# Antibody variants against tubulin-specific chaperone A

The target is tubulin-specific chaperone A from Mucoromycota.

Target sequence: MSLRDLKIKTGVVVRLSKEEKSYHKEVEDQEKRIEKLAANGADSAVLNKEKEVLEESQRMIPDVQKRLKGAYEELRNLVNQKNPSWIGTKELTEAEKTLENVGSEIGAQNQK

Starting Fv, numbered sequentially along each chain: VH: QITLKESGPTLVKPTQTLTLTCTFSGFSLSTDDFDDSWIRQPPGKALEWLASILYNGRKYYNPSLKSRLTVTKDTSKNQVVLTMTNMDPVDTATYYCARENFYYMEYWGQGTLVTVSS VL: DIQMTQSPSSLSTSVGDRVTITCRASQDIDDSLAWYQQKPGKAPKLLIYDDDDLQSGVASRFSGSGSGTDFTFTISSLQPEDVATYFCQQTYFFRSTFGQGTKLEIK

Computed backbone of the complex, before any changes:
């Protein structure tokens, strides 16, 4: 595994973390949209179609969480190999920060 | 090296449907961890994002153009295809495909100029 | 829809000068902002991503700063090869918008 591979795998974890937050926001926005349409008297056919869109976005959350957990574990295993040629590099520092930040997010999701 | 190339007609008549194909080389879509996008630029004007297709198949469109756009991906051919209906002279622009890395367009095609004229 | 307002629209200055270009987002986009350089007849080139992260191979005279709604792109000492149009881009929530661009020229 090269230093480039470390950088790429760090980026995948960062991307999936941002993606998960974006799906949560997408769900929030769609909920507000449905609320507004209902308040403005949209008929049931319109509301049901918008609810289907909401459900599609909601299903993406567990999917991206699963992918994020897998990518996180892969990056953690790579860092834990303790490759001596990576010591002092920006890529390793970024990978370690990413593991710390995302690890607490994953742990918070699964606590209890 | 990763390269992207846009292909399709360079002259289109008003009301016709434009179909553009982006072909990737040096990089396989079948191991796709990346998103792909289409951007256009009228001569001398700003970049305008048109559509993206994500690695998981989800699609997002520029809201002002959504009714006219369709994006699809064929991983077996290493291609992403944009369809834009009801072309108008104001749609004359250079059309780019790009590959998104971490939501930013790191790899761009050279662009193809599409002129919409009678 | 998130609007990006970029200023100035054009700028003419001298080699060695410091260049500052700003983008303002219509809502908080955290650090989800990039800066691109486009030379005439060429596709855009990514310079800066996530507000202040320099893309690999990009000269250190380029930098970004800001957060939330107000973002700044800086060239610390303008070089002749930096003549180009510069664009900001937001990528918050899967949908992207670009600023209108800043055309940079040398006097």
């Amino acid at each position: 595994m090269s230093l480039r591979d470390l950088k790429i795998k760090t980026g995948v974890v960062v991307r999936l973390s941002k993606e998960e937050k974006s799906y949560h926001k997408e769900v929030e926005d769609q909920e507000k949209r449905i609320e507004k349409l209902a308040a403005n008297g949209a008929d049931s056919a319109v509301l049901n179609k918008e609810k289907e869109v909401l459900e599609e976005s909601q299903r993406m959350i567990p999917d991206v969480q699963k992918r994020l957990k897998g990518a996180y574990e892969e990056l953690r295993n790579l860092v834990n190999q303790k490759n001596p040629s990576w010591i002092g590099t920006k890529e390793l520092t970024e990978a370690e920060k990413t593991l710390e930040n995302v690890g607490s997010e994953i742990g918070a999701q699964n606590q209890k | 090296q990763i390269t992207l190339k846009e292909s399709g007609p360079t002259l289109v008549k008003p009301t016709q449907t434009l179909t553009l194909t982006c072909t990737f080389s040096g990089f396989s879509l079948s191991t796709d961890d990346f998103d792909d996008s289409w951007i256009r630029q009228p001569p001398g004007k700003a970049l305008e994002w048109l559509a993206s297709i994500l690695y998981n198949g989800r699609k997002y469109y520029n809201p002002s153009l959504k009714s006219r756009l369709t994006v699809t991906k064929d991983t077996s051919k290493n291609q992403v295809v944009l369809t834009m209906t009801n072309m108008d002279p104001v749609d004359t622009a250079t059309y780019y495909c790009a590959r998104e890395n971490f939501y930013y367009m790191e790899y761009w095609g050279q662009g193809t100029l599409v002129t919409v004229s009678s | 829809d998130i609007q990006m307002t970029q200023s100035p629209s054009s700028l003419s200055t001298s080699v060695g000068d410091r260049v500052t270009i700003t983008c303002r987002a219509s809502q908080d986009i955290d650090d989800s902002l990039a800066w691109y350089q486009q030379k005439p007849g060429k596709a855009p080139k990514l310079l800066i991503y996530d507000d202040d992260d320099l893309q690999s191979g990009v000269a250190s005279r380029f930098s970004g700063s800001g957060s939330g709604t107000d973002f700044t792109f800086t060239i610390s000492s303008l070089q002749p090869e930096d003549v180009a149009t510069y664009f900001c881009q937001q990528t918050y929530f899967f949908r992207s918008t670009f600023g209108q661009g800043t055309k940079l020229e040398i006097k």

Nothing here is measured in a laboratory; every structure and outcome is a computational prediction.

## CDR-H2 and CDR-L3

The first mutant changes heavy-chain aspartate 33 to tyrosine, tyrosine 55 to glutamate and arginine 58 to threonine. Asp33 makes a backbone hydrogen bond with target Arg15, and Tyr55 lies against target Glu19 and Arg67. Arg58 rests on target Tyr23 and Met60 while salt-bridging Glu26. The mutant is predicted to bind far more weakly, with no reliable pose. Adding an acid and removing a base beside two target glutamates probably creates repulsion.

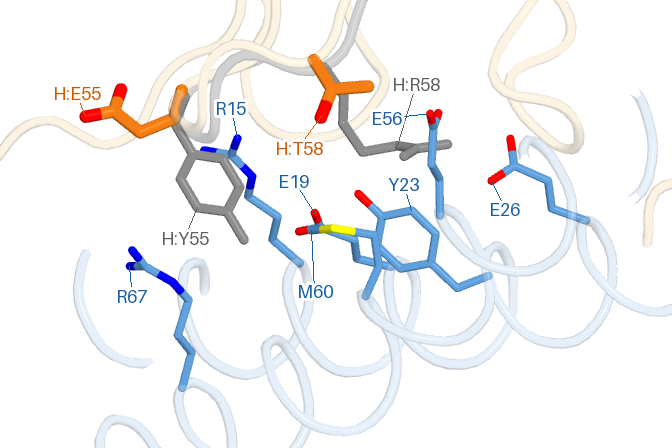
Heavy-chain Thr58 and Glu55 (orange) overlay the old side chains (gray), with target Glu19, Tyr23 and Glu26 (blue). Each close-up shows one of several predicted models, with close polar atoms joined by dashes; some don't hold up in repeat predictions, and the text doesn't count them.

Next, heavy-chain tyrosine 55 goes to alanine, heavy-chain phenylalanine 102 to histidine and light-chain phenylalanine 93 to glutamine. Phe102 covers target Gly11, and Phe93 meets target Ser22 and Lys25. Predicted binding is much weaker. His102 still covers Gly11, but Ala55 and Gln93 contribute little contact. Losing the hold of Tyr55 on target Glu19 is a plausible cause.

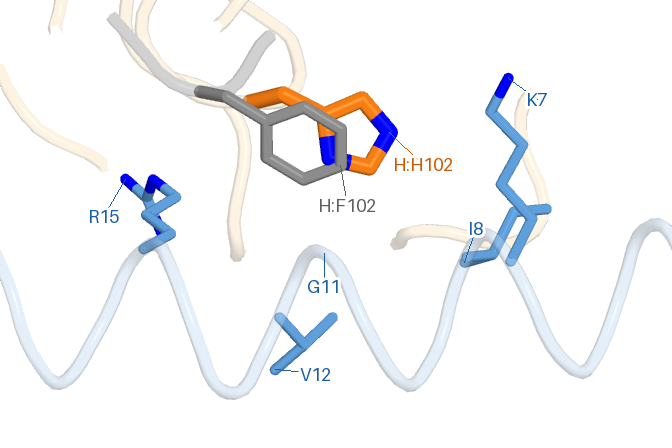
Heavy-chain phenylalanine 102 to histidine, with target Gly11 and Val12.

Heavy-chain arginine 58 to asparagine and phenylalanine 102 to leucine, with light-chain phenylalanine 93 to tryptophan, revisit those contacts. This mutant is also expected to bind far more weakly and cannot be placed confidently. Losing the salt bridge to target Glu26 may contribute.

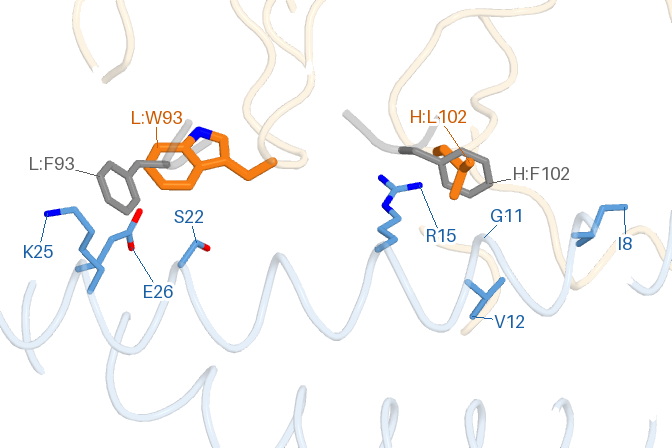
Heavy-chain Leu102 and light-chain Trp93 substitutions, with target Gly11, Ser22 and Lys25.

Changing only heavy-chain arginine 58 to serine isolates that bridging residue. The model has it binding more weakly, in a different pose where Ser58 just grazes target Arg67. Arginine's length and charge together probably anchor this loop.

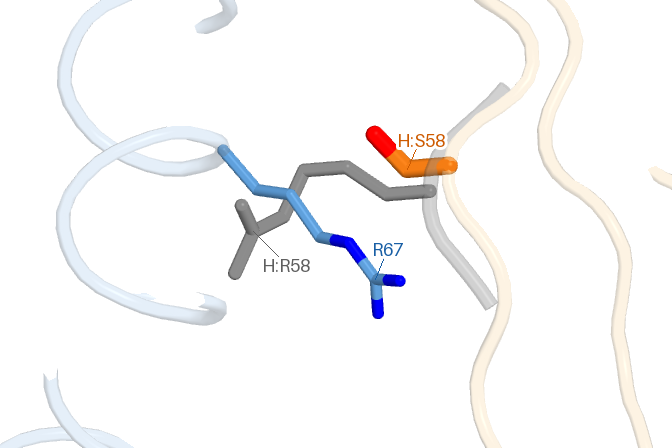
Heavy-chain arginine 58 to serine, with target Arg67.

Light-chain phenylalanine 93 to serine removes the ring from target Ser22 and Lys25. The mutant is predicted to bind more tightly and becomes the current lead. Ser93 makes little contact, but light-chain Ile2 and Tyr92 now meet target Lys25, and light-chain Asp30 pairs with target Lys21. The smaller residue may let its neighbours settle in.

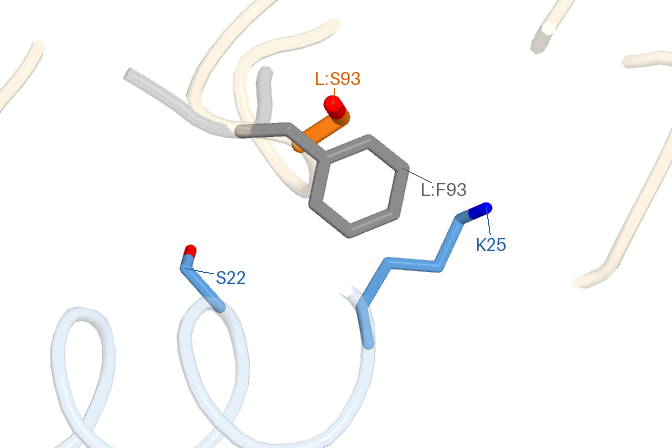
Light-chain phenylalanine 93 to serine, with target Ser22 and Lys25.

On that background, heavy-chain tyrosine 55 goes to glutamate, light-chain aspartate 53 to glycine and light-chain phenylalanine 94 to methionine. Tyr55 hydrogen-bonds to target Glu19, Asp53 has no steady partner, and Phe94 sits against target Glu19, Ser22 and Tyr23. Predicted binding falls sharply, leaving no dependable pose. Stripping two rings from around Glu19 while adding a like charge could explain it.

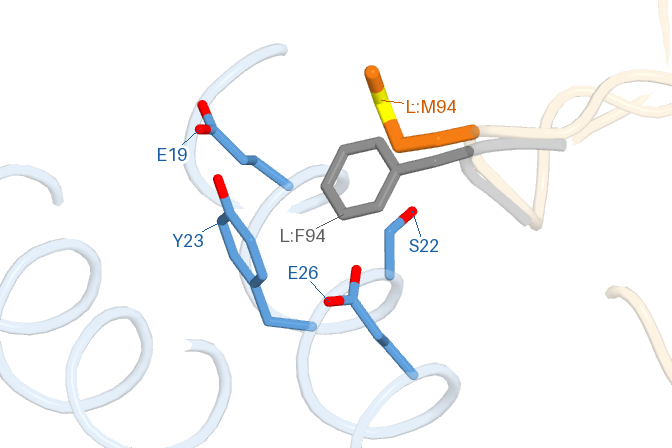
Light-chain phenylalanine 94 to methionine, with target Glu19, Ser22 and Tyr23.

## Around target Arg15 and Tyr23

The next mutant combines heavy-chain asparagine 101 to glutamine and tyrosine 103 to asparagine with light-chain threonine 91 to glutamine. Only Tyr103 has substantial contacts, against target Arg15, Lys18 and Glu19. Binding is predicted to tighten, and all three substitutions enter the current lead. Asn103 lets go, but Gln101 gains a backbone hydrogen bond with target Arg15, and heavy-chain Phe102 spreads onto target Ile8 and Val12. A better-seated CDR-H3 may outweigh the lost ring.

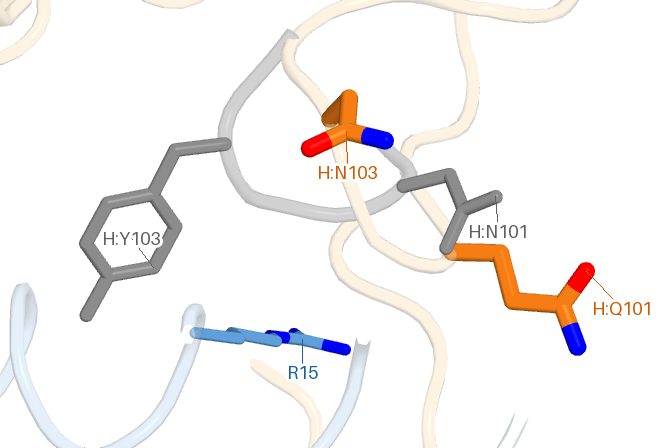
Heavy-chain Asn103 and Gln101 substitutions, with target Arg15.

Light-chain phenylalanine 94 to histidine alters the ring lying on target Ser22 and Tyr23. That alone is predicted to make the antibody bind far more weakly. His94 hydrogen-bonds to Ser22, but the pose shifts and the salt bridge to target Lys21 disappears. The site seems to prefer a larger, nonpolar ring.

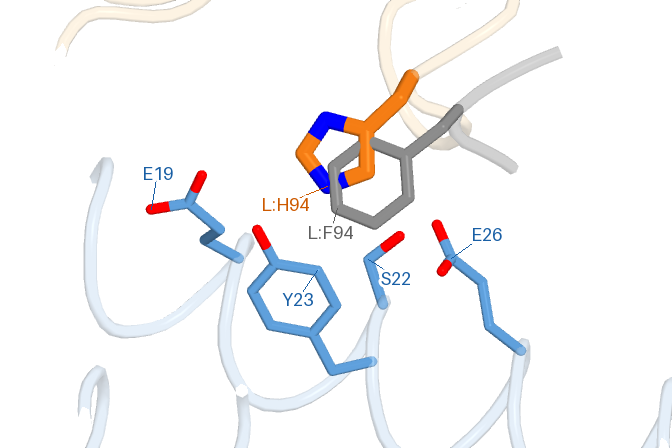
Light-chain phenylalanine 94 to histidine, with target Glu19, Ser22 and Tyr23.

Heavy-chain asparagine 56 to histidine and arginine 58 to lysine accompany light-chain phenylalanine 94 to alanine. All three originals touch target Tyr23, Asn56 through a hydrogen bond. Computed binding is much weaker. His56 keeps that bond and Lys58 still pairs with target Glu26, whereas Ala94 loses contact, making the missing ring a plausible cause.

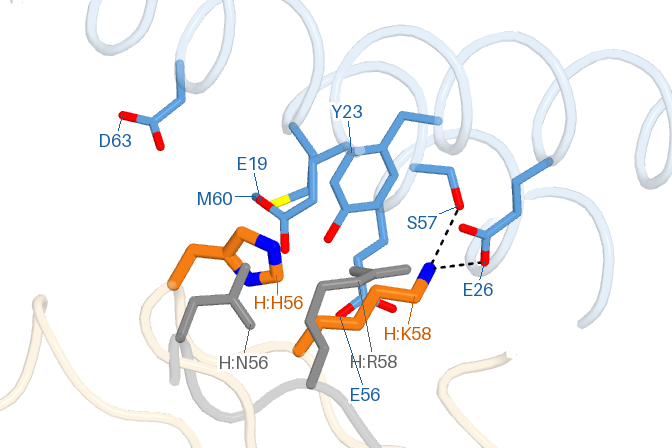
Heavy-chain Lys58 and His56 substitutions, with target Tyr23, Glu26 and Met60.

Another mutant takes heavy-chain aspartate 33 to glutamate, heavy-chain asparagine 56 to valine and light-chain aspartate 31 to tryptophan. Their respective target partners are Arg15, Tyr23 and Lys18. It is predicted to bind far more weakly, and its placement is uncertain. Valine cannot supply a side-chain hydrogen bond, nor tryptophan a salt bridge, which may account for the loss.

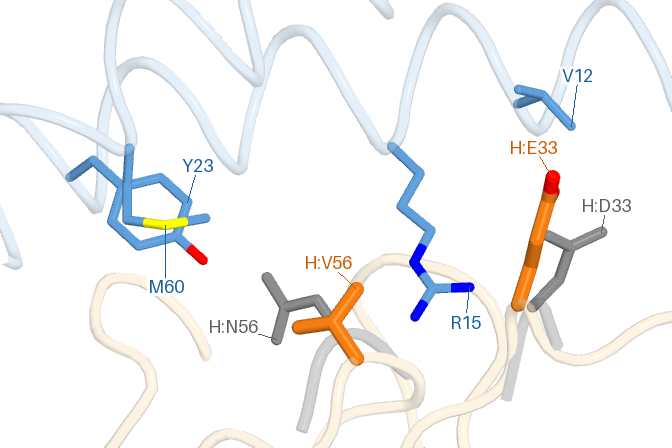
Heavy-chain Glu33 and Val56 substitutions, with target Arg15 and Tyr23.

## CDR-H3 and the light-chain loops

Heavy-chain aspartate 35 to valine and phenylalanine 102 to methionine come with light-chain aspartate 30 to tyrosine. The aspartates pair with target Arg15 and Lys21, while Phe102 covers target Ile8, Gly11 and Val12. Modelled binding weakens greatly. Both salt bridges go, and Met102 moves to target Thr10 and Glu94, suggesting that the original residues help hold the antibody in register.

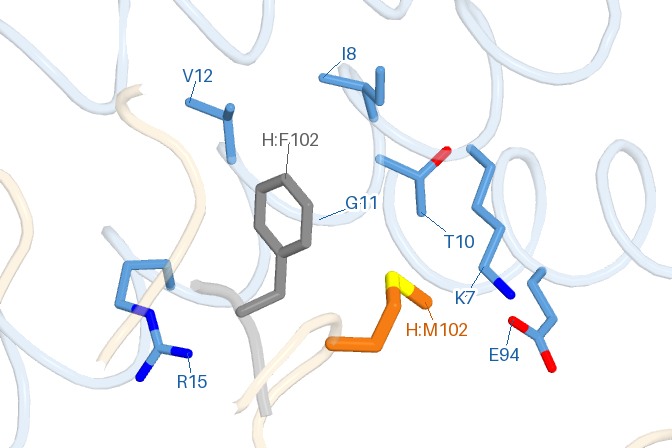
Heavy-chain phenylalanine 102 to methionine, with target Thr10, Gly11 and Glu94.

Next come heavy-chain glutamate 100 to isoleucine, heavy-chain phenylalanine 102 to glutamine and light-chain phenylalanine 94 to lysine. Unlike the two well-packed rings, Glu100 only brushes target Arg15. The mutant is expected to bind more weakly. Lys94 pairs with target Glu19 in a shifted pose, but heavy-chain Tyr55 and Asn56 lose hydrogen bonds. The new contacts apparently do not repay those lost.

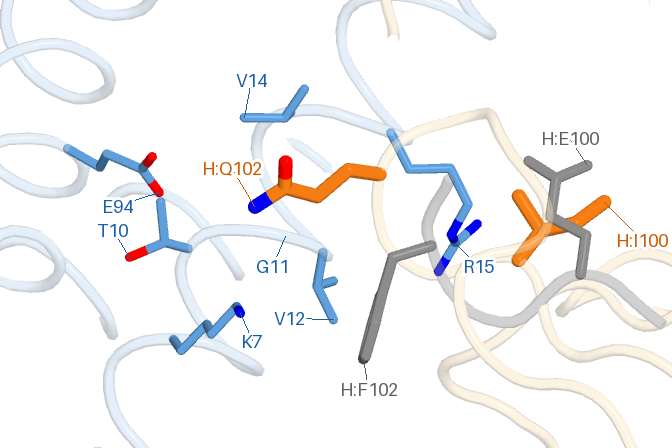
Heavy-chain Gln102 and Ile100 substitutions, with target Gly11, Val14 and Arg15.

Light-chain phenylalanine 94 to lysine is then made alone, again taking the ring from target Ser22 and Tyr23. The prediction is for far weaker binding. Here Lys94 scarcely reaches Ser22 and forms no salt bridge, so a flexible, charged chain looks a poor substitute for aromatic packing.

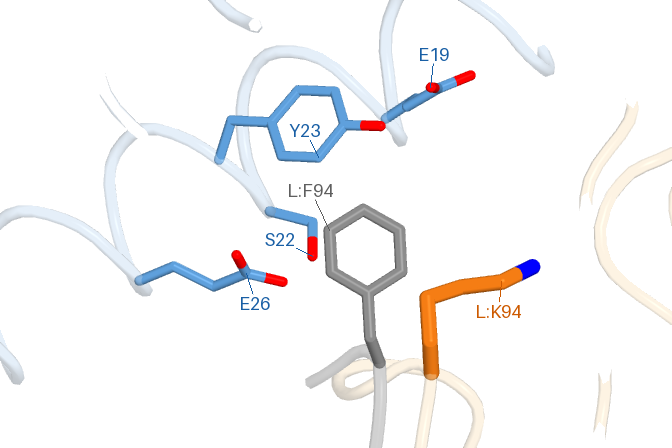
Light-chain phenylalanine 94 to lysine, with target Ser22 and Tyr23.

Heavy-chain tyrosine 60 to lysine joins light-chain tyrosine 92 to phenylalanine and phenylalanine 94 to serine. Tyr60 hydrogen-bonds to target Glu26, while Tyr92, like Phe94, contacts target Ser22. The combination is predicted to bind much more weakly and gives no trustworthy pose. Given the single mutants, losing Phe94 is the likeliest contributor.

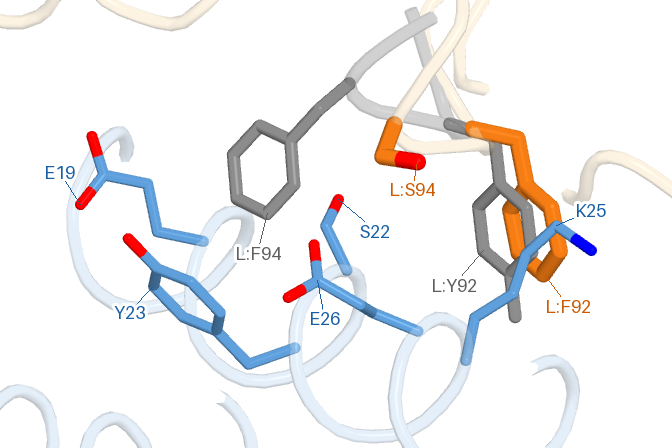
Light-chain Ser94 and Phe92 substitutions, with target Ser22, Tyr23 and Lys25.

## Toward the target's N-terminus

Heavy-chain phenylalanine 102 to tyrosine is combined with light-chain aspartate 31 to tyrosine and serine 56 to aspartate. Phe102 covers the patch around target Gly11, Asp31 pairs with target Lys18, and Ser56 skims target Lys7. Predicted binding is weaker. Asp56 gains a salt bridge to Lys7, but Tyr31 cannot keep the one to Lys18 and Tyr102 loses target Val12, apparently an unfavourable exchange.

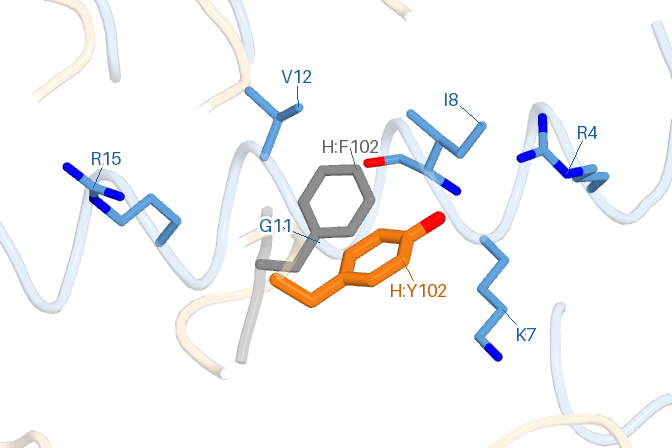
Heavy-chain phenylalanine 102 to tyrosine, with target Ile8, Gly11 and Val12.

Heavy-chain glutamine 101 returns to asparagine, alongside light-chain glutamine 55 to leucine and tyrosine 92 to phenylalanine. Gln101 bonds with target Arg15, Gln55 has no stable contact, and Tyr92 meets target Ser22 and Lys25. This mutant is computed to bind more weakly. Phe92 preserves its contacts, while Asn101 loses the bond and the pose shifts, but these changes do not clearly explain the decline.

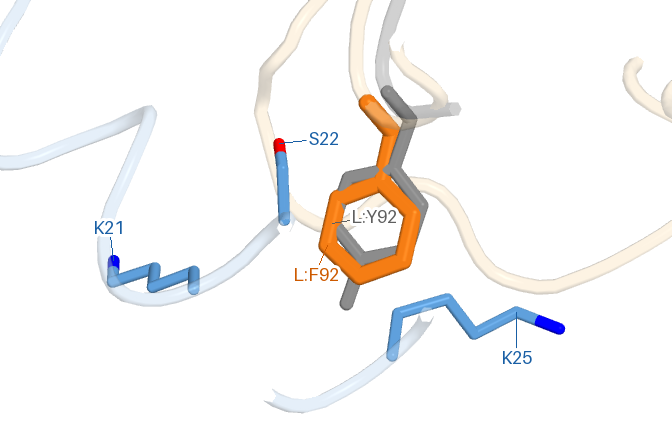
Light-chain tyrosine 92 to phenylalanine, with target Ser22 and Lys25.

Heavy-chain phenylalanine 102 to alanine comes with light-chain phenylalanine 94 to arginine and serine 96 to glutamine. The two rings lie around target Gly11 and Tyr23 respectively, and Ser96 has no regular partner. The mutant is predicted to bind far more weakly, and no convincing pose emerges. Removing nonpolar packing from both patches probably accounts for this.

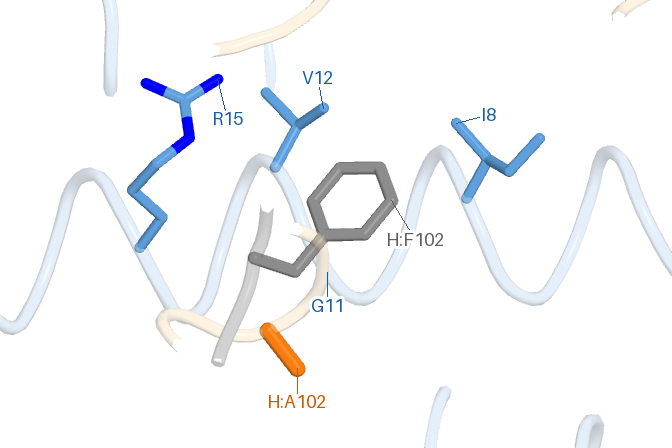
Heavy-chain phenylalanine 102 to alanine, with target Ile8, Gly11 and Val12.

Heavy-chain glutamine 101 to asparagine then appears with asparagine 103 to tyrosine and methionine 105 to glutamate in the same loop. Of these, only Gln101 holds the target, at Arg15. The mutant is predicted to bind more tightly and becomes the current lead. Asn101 makes no lasting contact, but Tyr103 lies along target Arg4, Lys7 and Ile8 and hydrogen-bonds to Arg4, which Glu105 also salt-bridges. Tyr103 occupies a different patch than before, so its value probably depends on the surrounding loop.

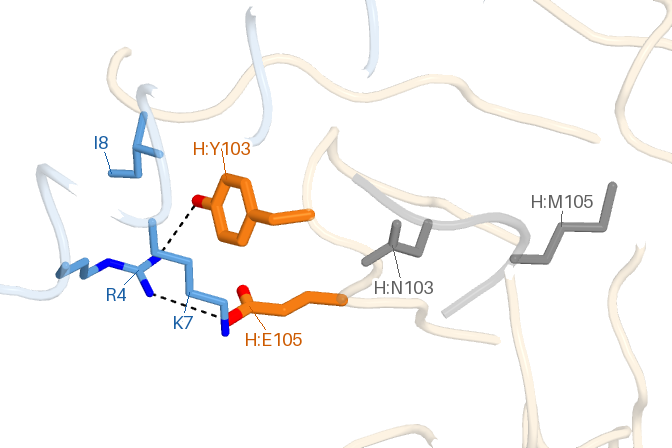
Heavy-chain Tyr103 and Glu105 substitutions, with target Arg4, Lys7 and Ile8.

## The whole interface

This last mutant is the best of the series, predicted to bind far more tightly than the start, with a confidently modelled interface. Its net substitutions are heavy-chain methionine 105 to glutamate, light-chain threonine 91 to glutamine and light-chain phenylalanine 93 to serine.

Final Fv: VH: QITLKESGPTLVKPTQTLTLTCTFSGFSLSTDDFDDSWIRQPPGKALEWLASILYNGRKYYNPSLKSRLTVTKDTSKNQVVLTMTNMDPVDTATYYCARENFYYEEYWGQGTLVTVSS VL: DIQMTQSPSSLSTSVGDRVTITCRASQDIDDSLAWYQQKPGKAPKLLIYDDDDLQSGVASRFSGSGSGTDFTFTISSLQPEDVATYFCQQQYSFRSTFGQGTKLEIK

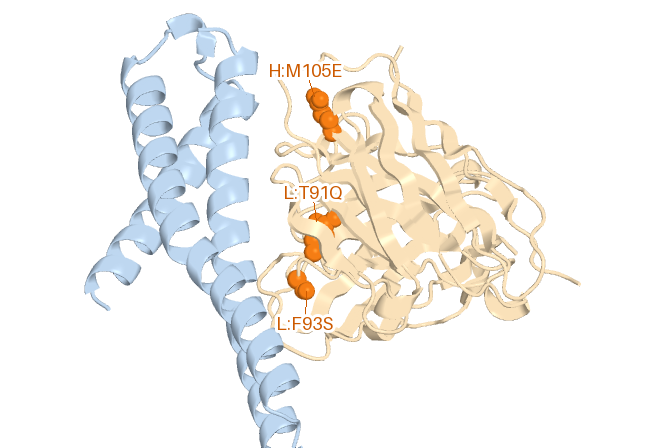
The final complex, with the target pale blue, the antibody pale orange and side chains that differ from the start as orange spheres.

The predictions favor aromatic packing flanked by complementary charges. Single substitutions give the clearest support to a nonpolar ring at light-chain 94 against target Tyr23, a small residue at light-chain 93, and a long, basic side chain at heavy-chain 58 reaching target Glu26. Combined substitutions suggest keeping heavy-chain Phe102 over target Gly11 and Val12, heavy-chain Tyr55 on target Glu19, and a hydrogen-bonding residue at heavy-chain 56 for target Tyr23.

The target's basic residues appear to want acids: heavy-chain Glu105 and Asp35 for target Arg4 and Arg15, and light-chain Asp31 and Asp30 for target Lys18 and Lys21. The predictions argue against replacing light-chain Phe94 or heavy-chain Phe102, shortening heavy-chain Arg58, putting an acid at heavy-chain 55, or trading the salt-bridging aspartates for uncharged bulk.